User: The target is a DUF1811 family protein: MERRFSEMTPYELTQKIGEFTDKARKAEQMGMINELAVYERKIDMAKAYLMDPESFRPGQIYYVDDRAFKIDHMKGTFAWGTFENSEERHAYPISLLKKEKQ
The starting binder is a nanobody: QVQLVESGGGLVQAGDSLRLSCAASGRTLSNVVMGWFRQAPGKERERVASILWSRGITDYADSVKGRFTISRDNAKRTLYLQMNTLKPEDTAVYYCAAMDDLVWSYWGQGTQVTVSS

Predicted structure:
Amino acid sequence: MERRFSEMTPYELTQKIGEFTDKARKAEQMGMINELAVYERKIDMAKAYLMDPESFRPGQIYYVDDRAFKIDHMKGTFAWGTFENSEERHAYPISLLKKEKQ
Amino acid sequence: QVQLVESGGGLVQAGDSLRLSCAASGRTLSNVVMGWFRQAPGKERERVASILWSRGITDYADSVKGRFTISRDNAKRTLYLQMNTLKPEDTAVYYCAAMDDLVWSYWGQGTQVTVSS
Repeated sequence: MERRFSEMTPYELTQKIGEFTDKARKAEQMGMINELAVYERKIDMAKAYLMDPESFRPGQIYYVDDRAFKIDHMKGTFAWGTFENSEERHAYPISLLKKEKQ
Repeated sequence: QVQLVESGGGLVQAGDSLRLSCAASGRTLSNVVMGWFRQAPGKERERVASILWSRGITDYADSVKGRFTISRDNAKRTLYLQMNTLKPEDTAVYYCAAMDDLVWSYWGQGTQVTVSS
């Protein structure tokens, strides 16, 4: 069944994330770097559906890998914005945004 | 810190209804998943129902589907479990839980539900 994350229940989402986590672990053990990256991205995307996009505010500063990231606008579970000292726009699932630097 | 406090448990007869409440207080979590779990004596804790409360998406264990309804009053930060057509097999301590970072990080102290035949 090819269901969108947006249609999944909390139970289905957590089960799916578990499946992706197992596949990522196996890919890492086998040195399959491209496959590992695919499953890590799927995990990040699925996790965002367990979060509230409305708790993330345009104009505020968040952190992606400890780099300051200012949100321009929200689209679904993605935050669009720019890193400090850059005009290049990026989009990240909100699961990758931290409210405080590590 | 997040605190969860359950209420509404008690002793009832088979076929009766009961409504559990769980009041949340403390900081607001970015995760929007809460749930009800239960643990009968000598058994492992099991998921009863969960809700993705921002979108109202719910799931239920097969054993309670059609009889129990999970809901949340978002303004009051209060989670509910409406339990209808109760059976002796529903006897357990019921726990409210809130998810943080894919983990059920916050738990209430539990409320006893006992269903006599």
Where do they meet?

Expert: The modelled site is largely helical and centers on target Ser6 to Thr14 and Lys47 to Asp52, with all three binder CDR loops taking part. Numbering is sequential along each chain, not an antibody scheme. The structures, and whether binding rises or falls, are computed predictions that no measurement has confirmed.

User: What happens on changing binder isoleucine 57 to phenylalanine and threonine 58 to leucine?

Expert: In CDR2, Ile57 rests against target Thr9, which Thr58 only grazes. The variant is predicted to bind far more weakly than the starting design. It has no reliable bound model, and neither mutation can be singled out.

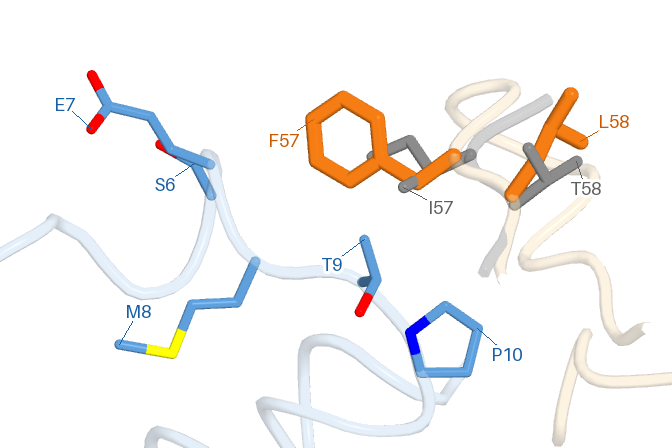
Isoleucine 57 to phenylalanine and threonine 58 to leucine near target Ser6 to Pro10, with old side chains gray, new ones orange and target residues blue. Throughout, dashed lines are the polar contacts of just the one model drawn; the text goes by what most predictions agree on, which may be fewer bonds.

User: And asparagine 31 to valine with isoleucine 57 to histidine?

Expert: Asn31, in CDR1, hydrogen-bonds to the backbone of target Leu50, while Ile57 meets target Thr9. Predicted affinity is much lower, with no dependable placement. Valine's side chain cannot form that hydrogen bond, though histidine could also be responsible.

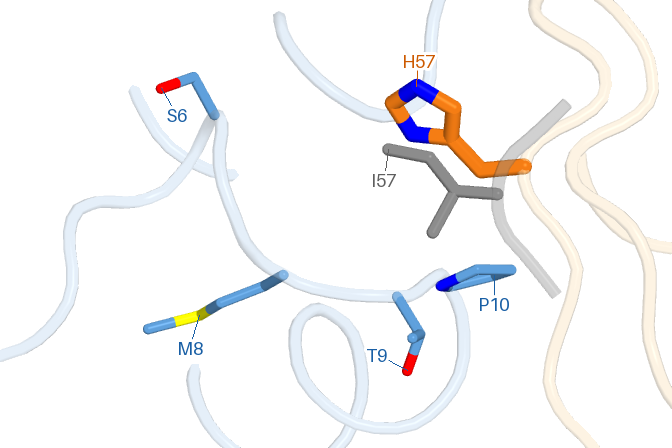
Isoleucine 57 to histidine near target Met8, Thr9 and Pro10.

User: What about arginine 55 to tyrosine?

Expert: From CDR2, Arg55 hydrogen-bonds to the backbone of target Ser6 and Tyr49. The mutation is computed to be strongly unfavorable. The new contacts are uncertain, but tyrosine probably cannot bridge both target segments as arginine's long, multi-donor side chain does.

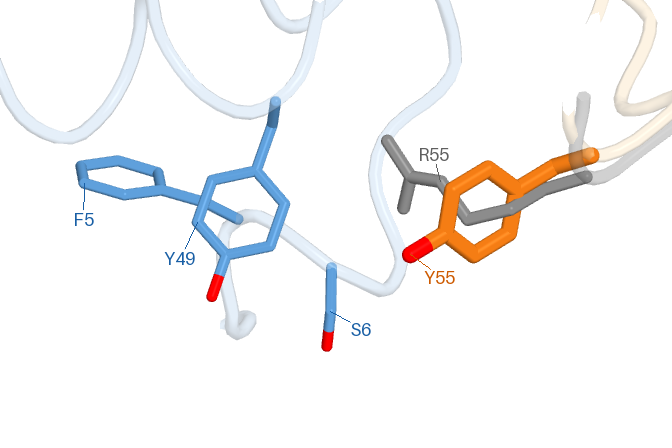
Arginine 55 to tyrosine, overlaid on the earlier pose, near target Phe5, Ser6 and Tyr49.

User: How does serine 50 to valine fare?

Expert: Binder Ser50, in CDR2, lies against target Pro10. Valine comes out far behind in the prediction. No trustworthy complex emerges; a branched side chain may crowd the proline ring.

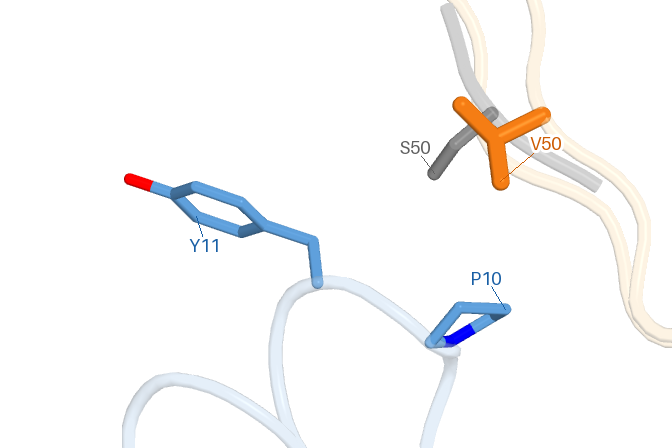
Serine 50 to valine beside target Pro10 and Tyr11.

User: And serine 50 to aspartate with isoleucine 51 to phenylalanine?

Expert: Ser50 contacts target Pro10, and its neighbor Ile51 just brushes it. The pair is predicted to diminish binding sharply, leaving the arrangement unresolved. Either a charge beside the proline or the added aromatic bulk could be the cause.

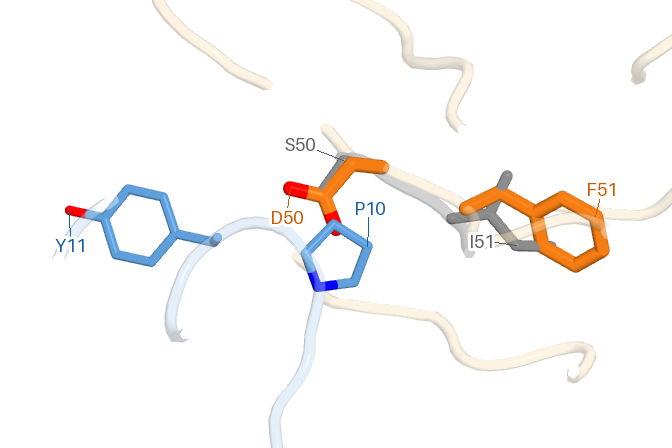
Serine 50 to aspartate and isoleucine 51 to phenylalanine near target Pro10 and Tyr11.

User: What of serine 50 to glycine with leucine 52 to isoleucine?

Expert: Both CDR2 residues sit against target Pro10. This variant is predicted to bind more tightly and becomes the incumbent, the design that further mutations build on. Gly50 hardly reaches Pro10, while Ile52 keeps that contact. Binder Asp59 now also meets Pro10, and binder Arg55 settles against target Tyr49. Removing the serine side chain may let the loop sit closer, though the two mutations are not separated.

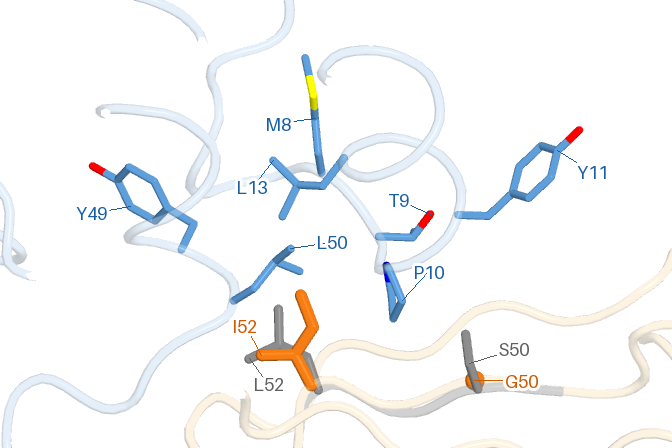
Serine 50 to glycine and leucine 52 to isoleucine near target Pro10, Tyr49 and Leu50.

User: What about asparagine 31 to leucine with glycine 50 to asparagine?

Expert: In the incumbent, Asn31 only skims target Leu50 and Met51, as Gly50 does target Pro10. Predicted affinity is far lower, without a credible bound model. Crowding at the proline is plausible, but leucine may contribute.

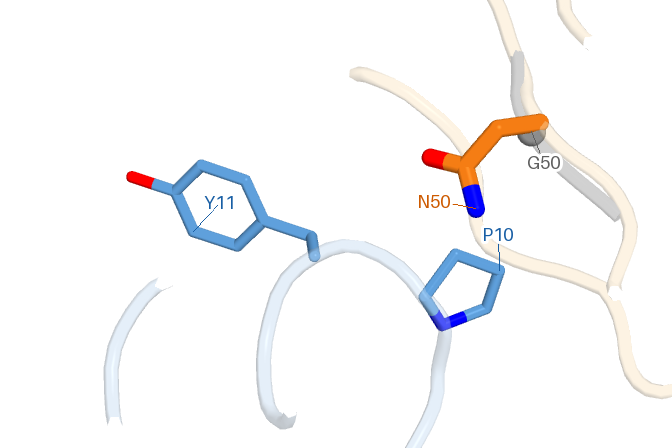
Glycine 50 to asparagine, overlaid on the earlier pose, near target Pro10 and Tyr11.

User: And glycine 50 to isoleucine?

Expert: Gly50 makes only glancing contact with target Pro10. Isoleucine is computed to be highly unfavorable. Its placement is uncertain, but like valine it probably needs more room than there is.

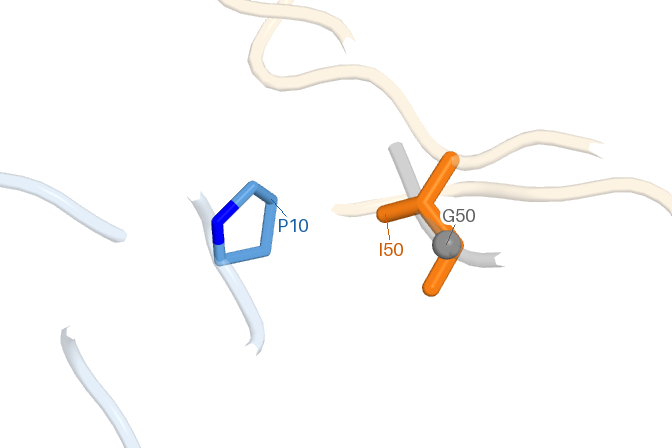
Glycine 50 to isoleucine beside target Pro10.

User: How about valine 33 to leucine?

Expert: Val33, in CDR1, leans on target Leu50. The variant is predicted to bind much more weakly and has no settled pose. Both side chains are hydrophobic, so leucine's size or shape is the likely problem.

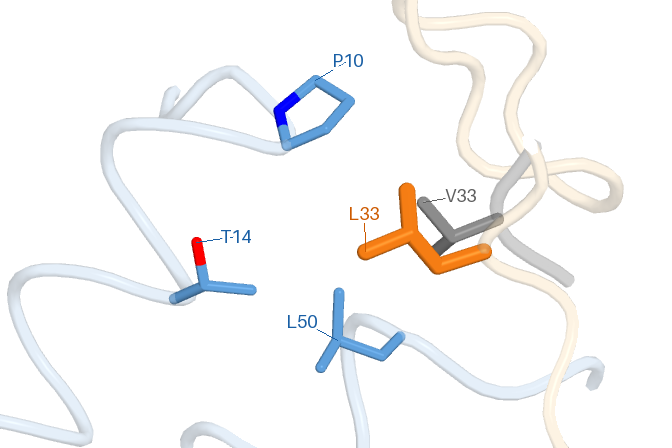
Valine 33 to leucine among target Pro10, Thr14 and Leu50.

User: What does isoleucine 57 to lysine do?

Expert: Ile57 rests on target Thr9. The mutation is predicted to boost binding and joins the incumbent. Lys57 lies against target Glu7 instead. A flexible, positive side chain plausibly suits that acidic neighbor, although no salt bridge is modelled.

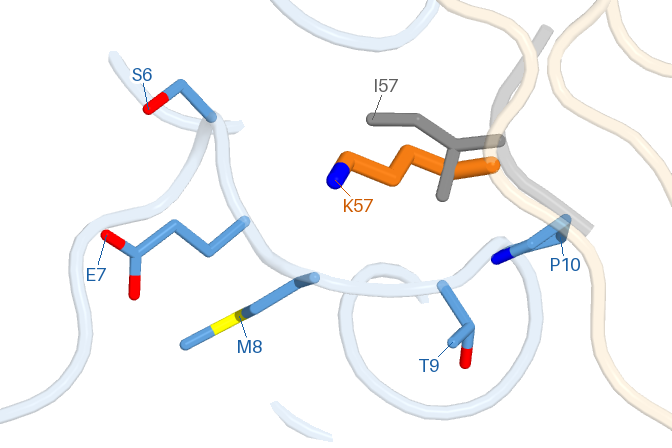
Isoleucine 57 to lysine near target Glu7 and Thr9.

User: And methionine 99 to tyrosine with valine 103 to proline?

Expert: In CDR3, Met99 touches target Thr14, while Val103 has no consistent target contact. Predicted affinity is essentially unchanged, so the incumbent stays. Tyr99 hydrogen-bonds to the backbone of target Thr14 and touches both it and Ile17; Pro103 remains unengaged. Other contacts shift: notably, binder Val32 loses its backbone hydrogen bond with target Leu50, while binder Ser54 gains a bond to that backbone. The gains and losses may cancel.

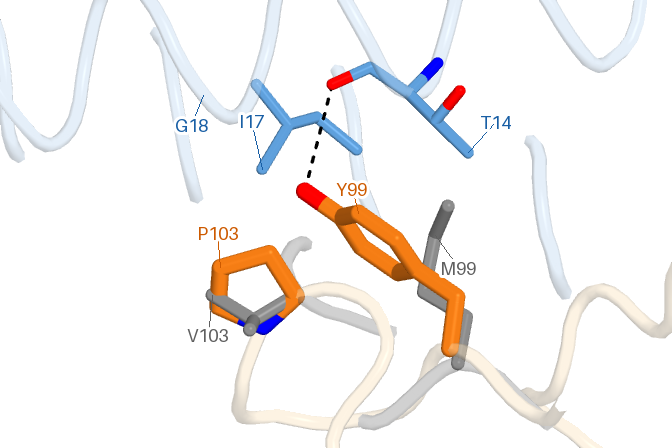
Methionine 99 to tyrosine and valine 103 to proline, with the old binder overlaid on the new pose, near target Thr14, Ile17 and Gly18.

User: What about glycine 50 to aspartate?

Expert: Gly50 scarcely meets target Pro10. Aspartate comes out far behind in the prediction, with no reliable complex. It probably adds both unwanted bulk and a charge that is costly to bury.

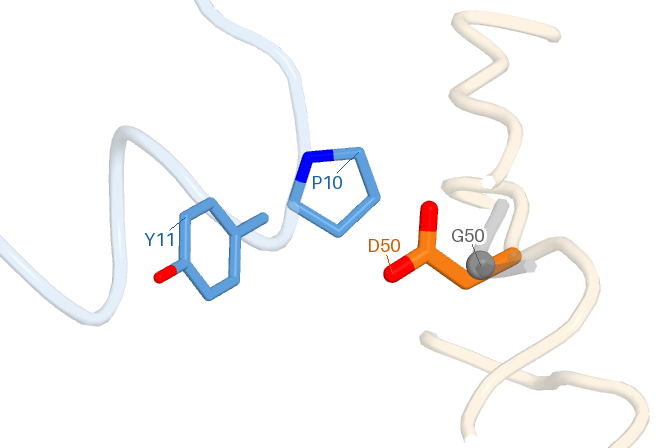
Glycine 50 to aspartate beside target Pro10 and Tyr11.

User: And asparagine 31 to aspartate with glycine 50 to glutamate?

Expert: Asn31 lightly brushes target Leu50 and Met51, and Gly50 target Pro10. Together the mutations are predicted to diminish binding greatly. The contacts are unresolved; glutamate fits the pattern of crowding at binder position 50, but is not tested alone.

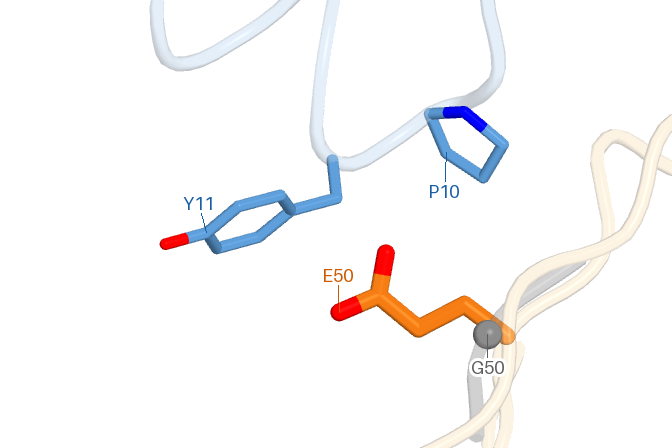
Glycine 50 to glutamate beside target Pro10 and Tyr11.

User: How do serine 30 to aspartate and leucine 102 to phenylalanine fare?

Expert: Ser30, in CDR1, grazes target Leu50, Met51 and Asp52; Leu102, in CDR3, contacts target Ile17 and Lys47. The variant comes out ahead in the prediction and becomes the incumbent. Asp30 forms a salt bridge with target Lys99, and Phe102 covers target Lys47, Leu50 and Met51. Binder Arg55 loses its packing against target Ser6 and Tyr49 but keeps its hydrogen bonds. The charge pair, the ring's broad hydrophobic face, or both could explain the gain.

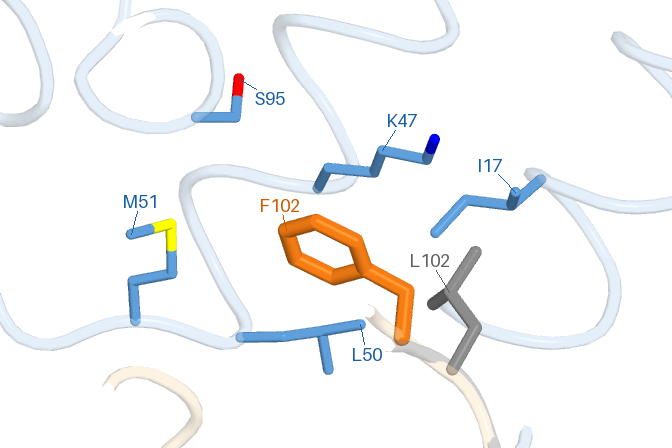
Leucine 102 to phenylalanine among target Ile17, Lys47, Leu50 and Met51.

User: What about valine 33 to threonine?

Expert: Val33 sits against target Leu50. Predicted affinity is much lower with threonine. Yet Thr33 touches target Pro10 as well as Leu50, and binder Arg55 and Met99 gain contacts, so the contacts do not explain the loss. Burying a hydroxyl among nonpolar groups may be the cost.

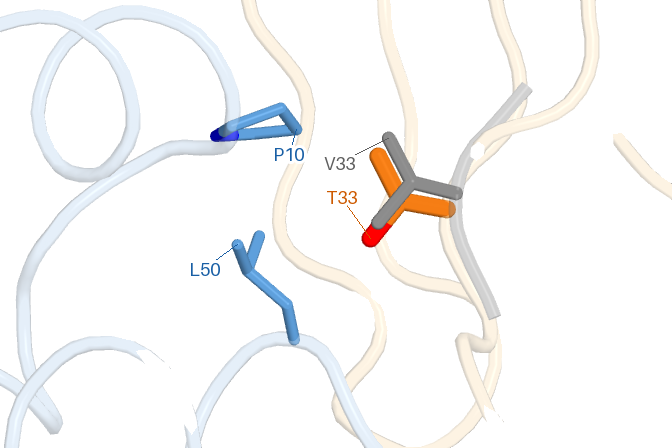
Valine 33 to threonine near target Pro10 and Leu50.

User: And arginine 55 to leucine?

Expert: Arg55 links the backbones of target Ser6 and Tyr49. Leucine is computed to be very unfavorable. It touches target Asp52 instead. Binder Asn31 and Lys57 gain hydrogen bonds, but binder Val32 loses its backbone bond with target Leu50 and its contacts with Met51 and Asp52. As with tyrosine, losing arginine's bridge probably unsettles the interface.

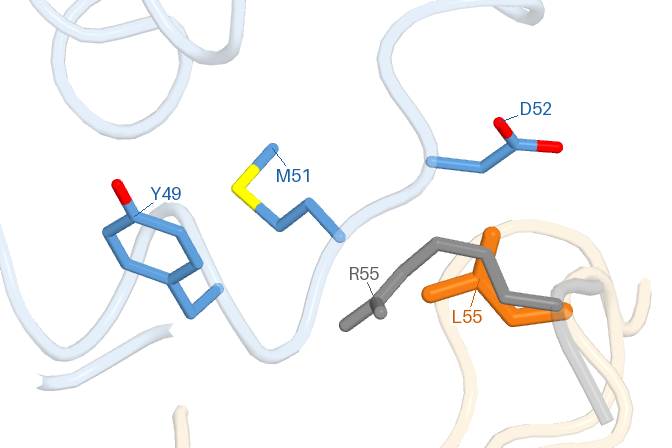
Arginine 55 to leucine, with the old binder overlaid on the new pose, near target Tyr49, Met51 and Asp52.

User: What of valine 33 to isoleucine with lysine 57 to arginine?

Expert: Val33 meets target Leu50, and Lys57 target Glu7. The variant is predicted to bind far more weakly, with no convincing pose. The other substitutions at position 33 cast suspicion on isoleucine, but arginine cannot be cleared.

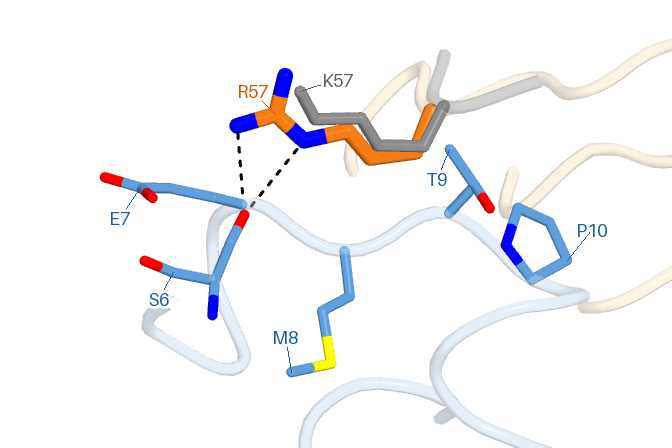
Lysine 57 to arginine near target Glu7 and Thr9.

User: And aspartate 30 to glutamate with aspartate 59 to leucine?

Expert: Asp30 pairs with target Lys99. Asp59, in CDR2, nestles against target Thr9, Pro10 and Tyr11, hydrogen-bonding to Thr9 and the Tyr11 backbone. The pair is predicted to diminish binding severely, and the new contacts are uncertain. Glutamate keeps the charge whereas leucine's side chain cannot hydrogen-bond, making position 59 the likelier, though unproven, cause.

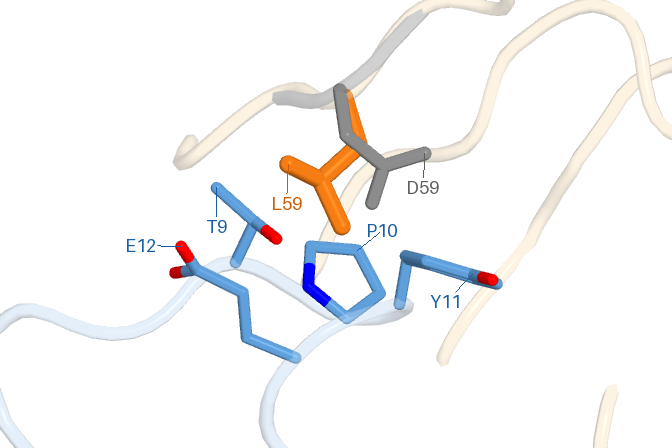
Aspartate 59 to leucine, overlaid on the earlier pose, near target Thr9, Pro10 and Tyr11.

User: Which design is best overall?

Expert: The incumbent, whose predicted affinity is far higher than the starting design's. It carries serine 30 to aspartate, serine 50 to glycine, leucine 52 to isoleucine, isoleucine 57 to lysine and leucine 102 to phenylalanine.

Its sequence is: QVQLVESGGGLVQAGDSLRLSCAASGRTLDNVVMGWFRQAPGKERERVAGIIWSRGKTDYADSVKGRFTISRDNAKRTLYLQMNTLKPEDTAVYYCAAMDDFVWSYWGQGTQVTVSS

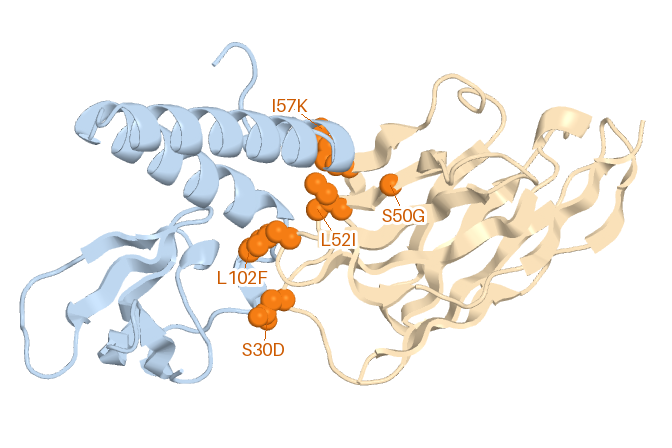
The final complex, with the target pale blue, the binder pale orange and side chains that differ from the start as orange spheres.

User: What does this target want from a binder?

Expert: The predictions favor a close fit around target Pro10 and Leu50, supplied by binder Gly50 and the hydrophobic Val33 and Ile52. They favor keeping the hydrogen bonds from binder Arg55 to the target Ser6 and Tyr49 backbones, from binder Asp59 to target Thr9 and Tyr11, and between the backbones of binder Val32 and target Leu50.

Around that core, they favor a positive Lys57 beside target Glu7, and an acidic Asp30 facing target Lys99 together with an aromatic Phe102 over target Lys47, Leu50 and Met51. Asp30 and Phe102 are supported only as a pair, as is the gain from Gly50 and Ile52.

On the binder, the predictions argue against bulk or negative charge at position 50, a larger or polar side chain at 33, and giving up the arginine at 55.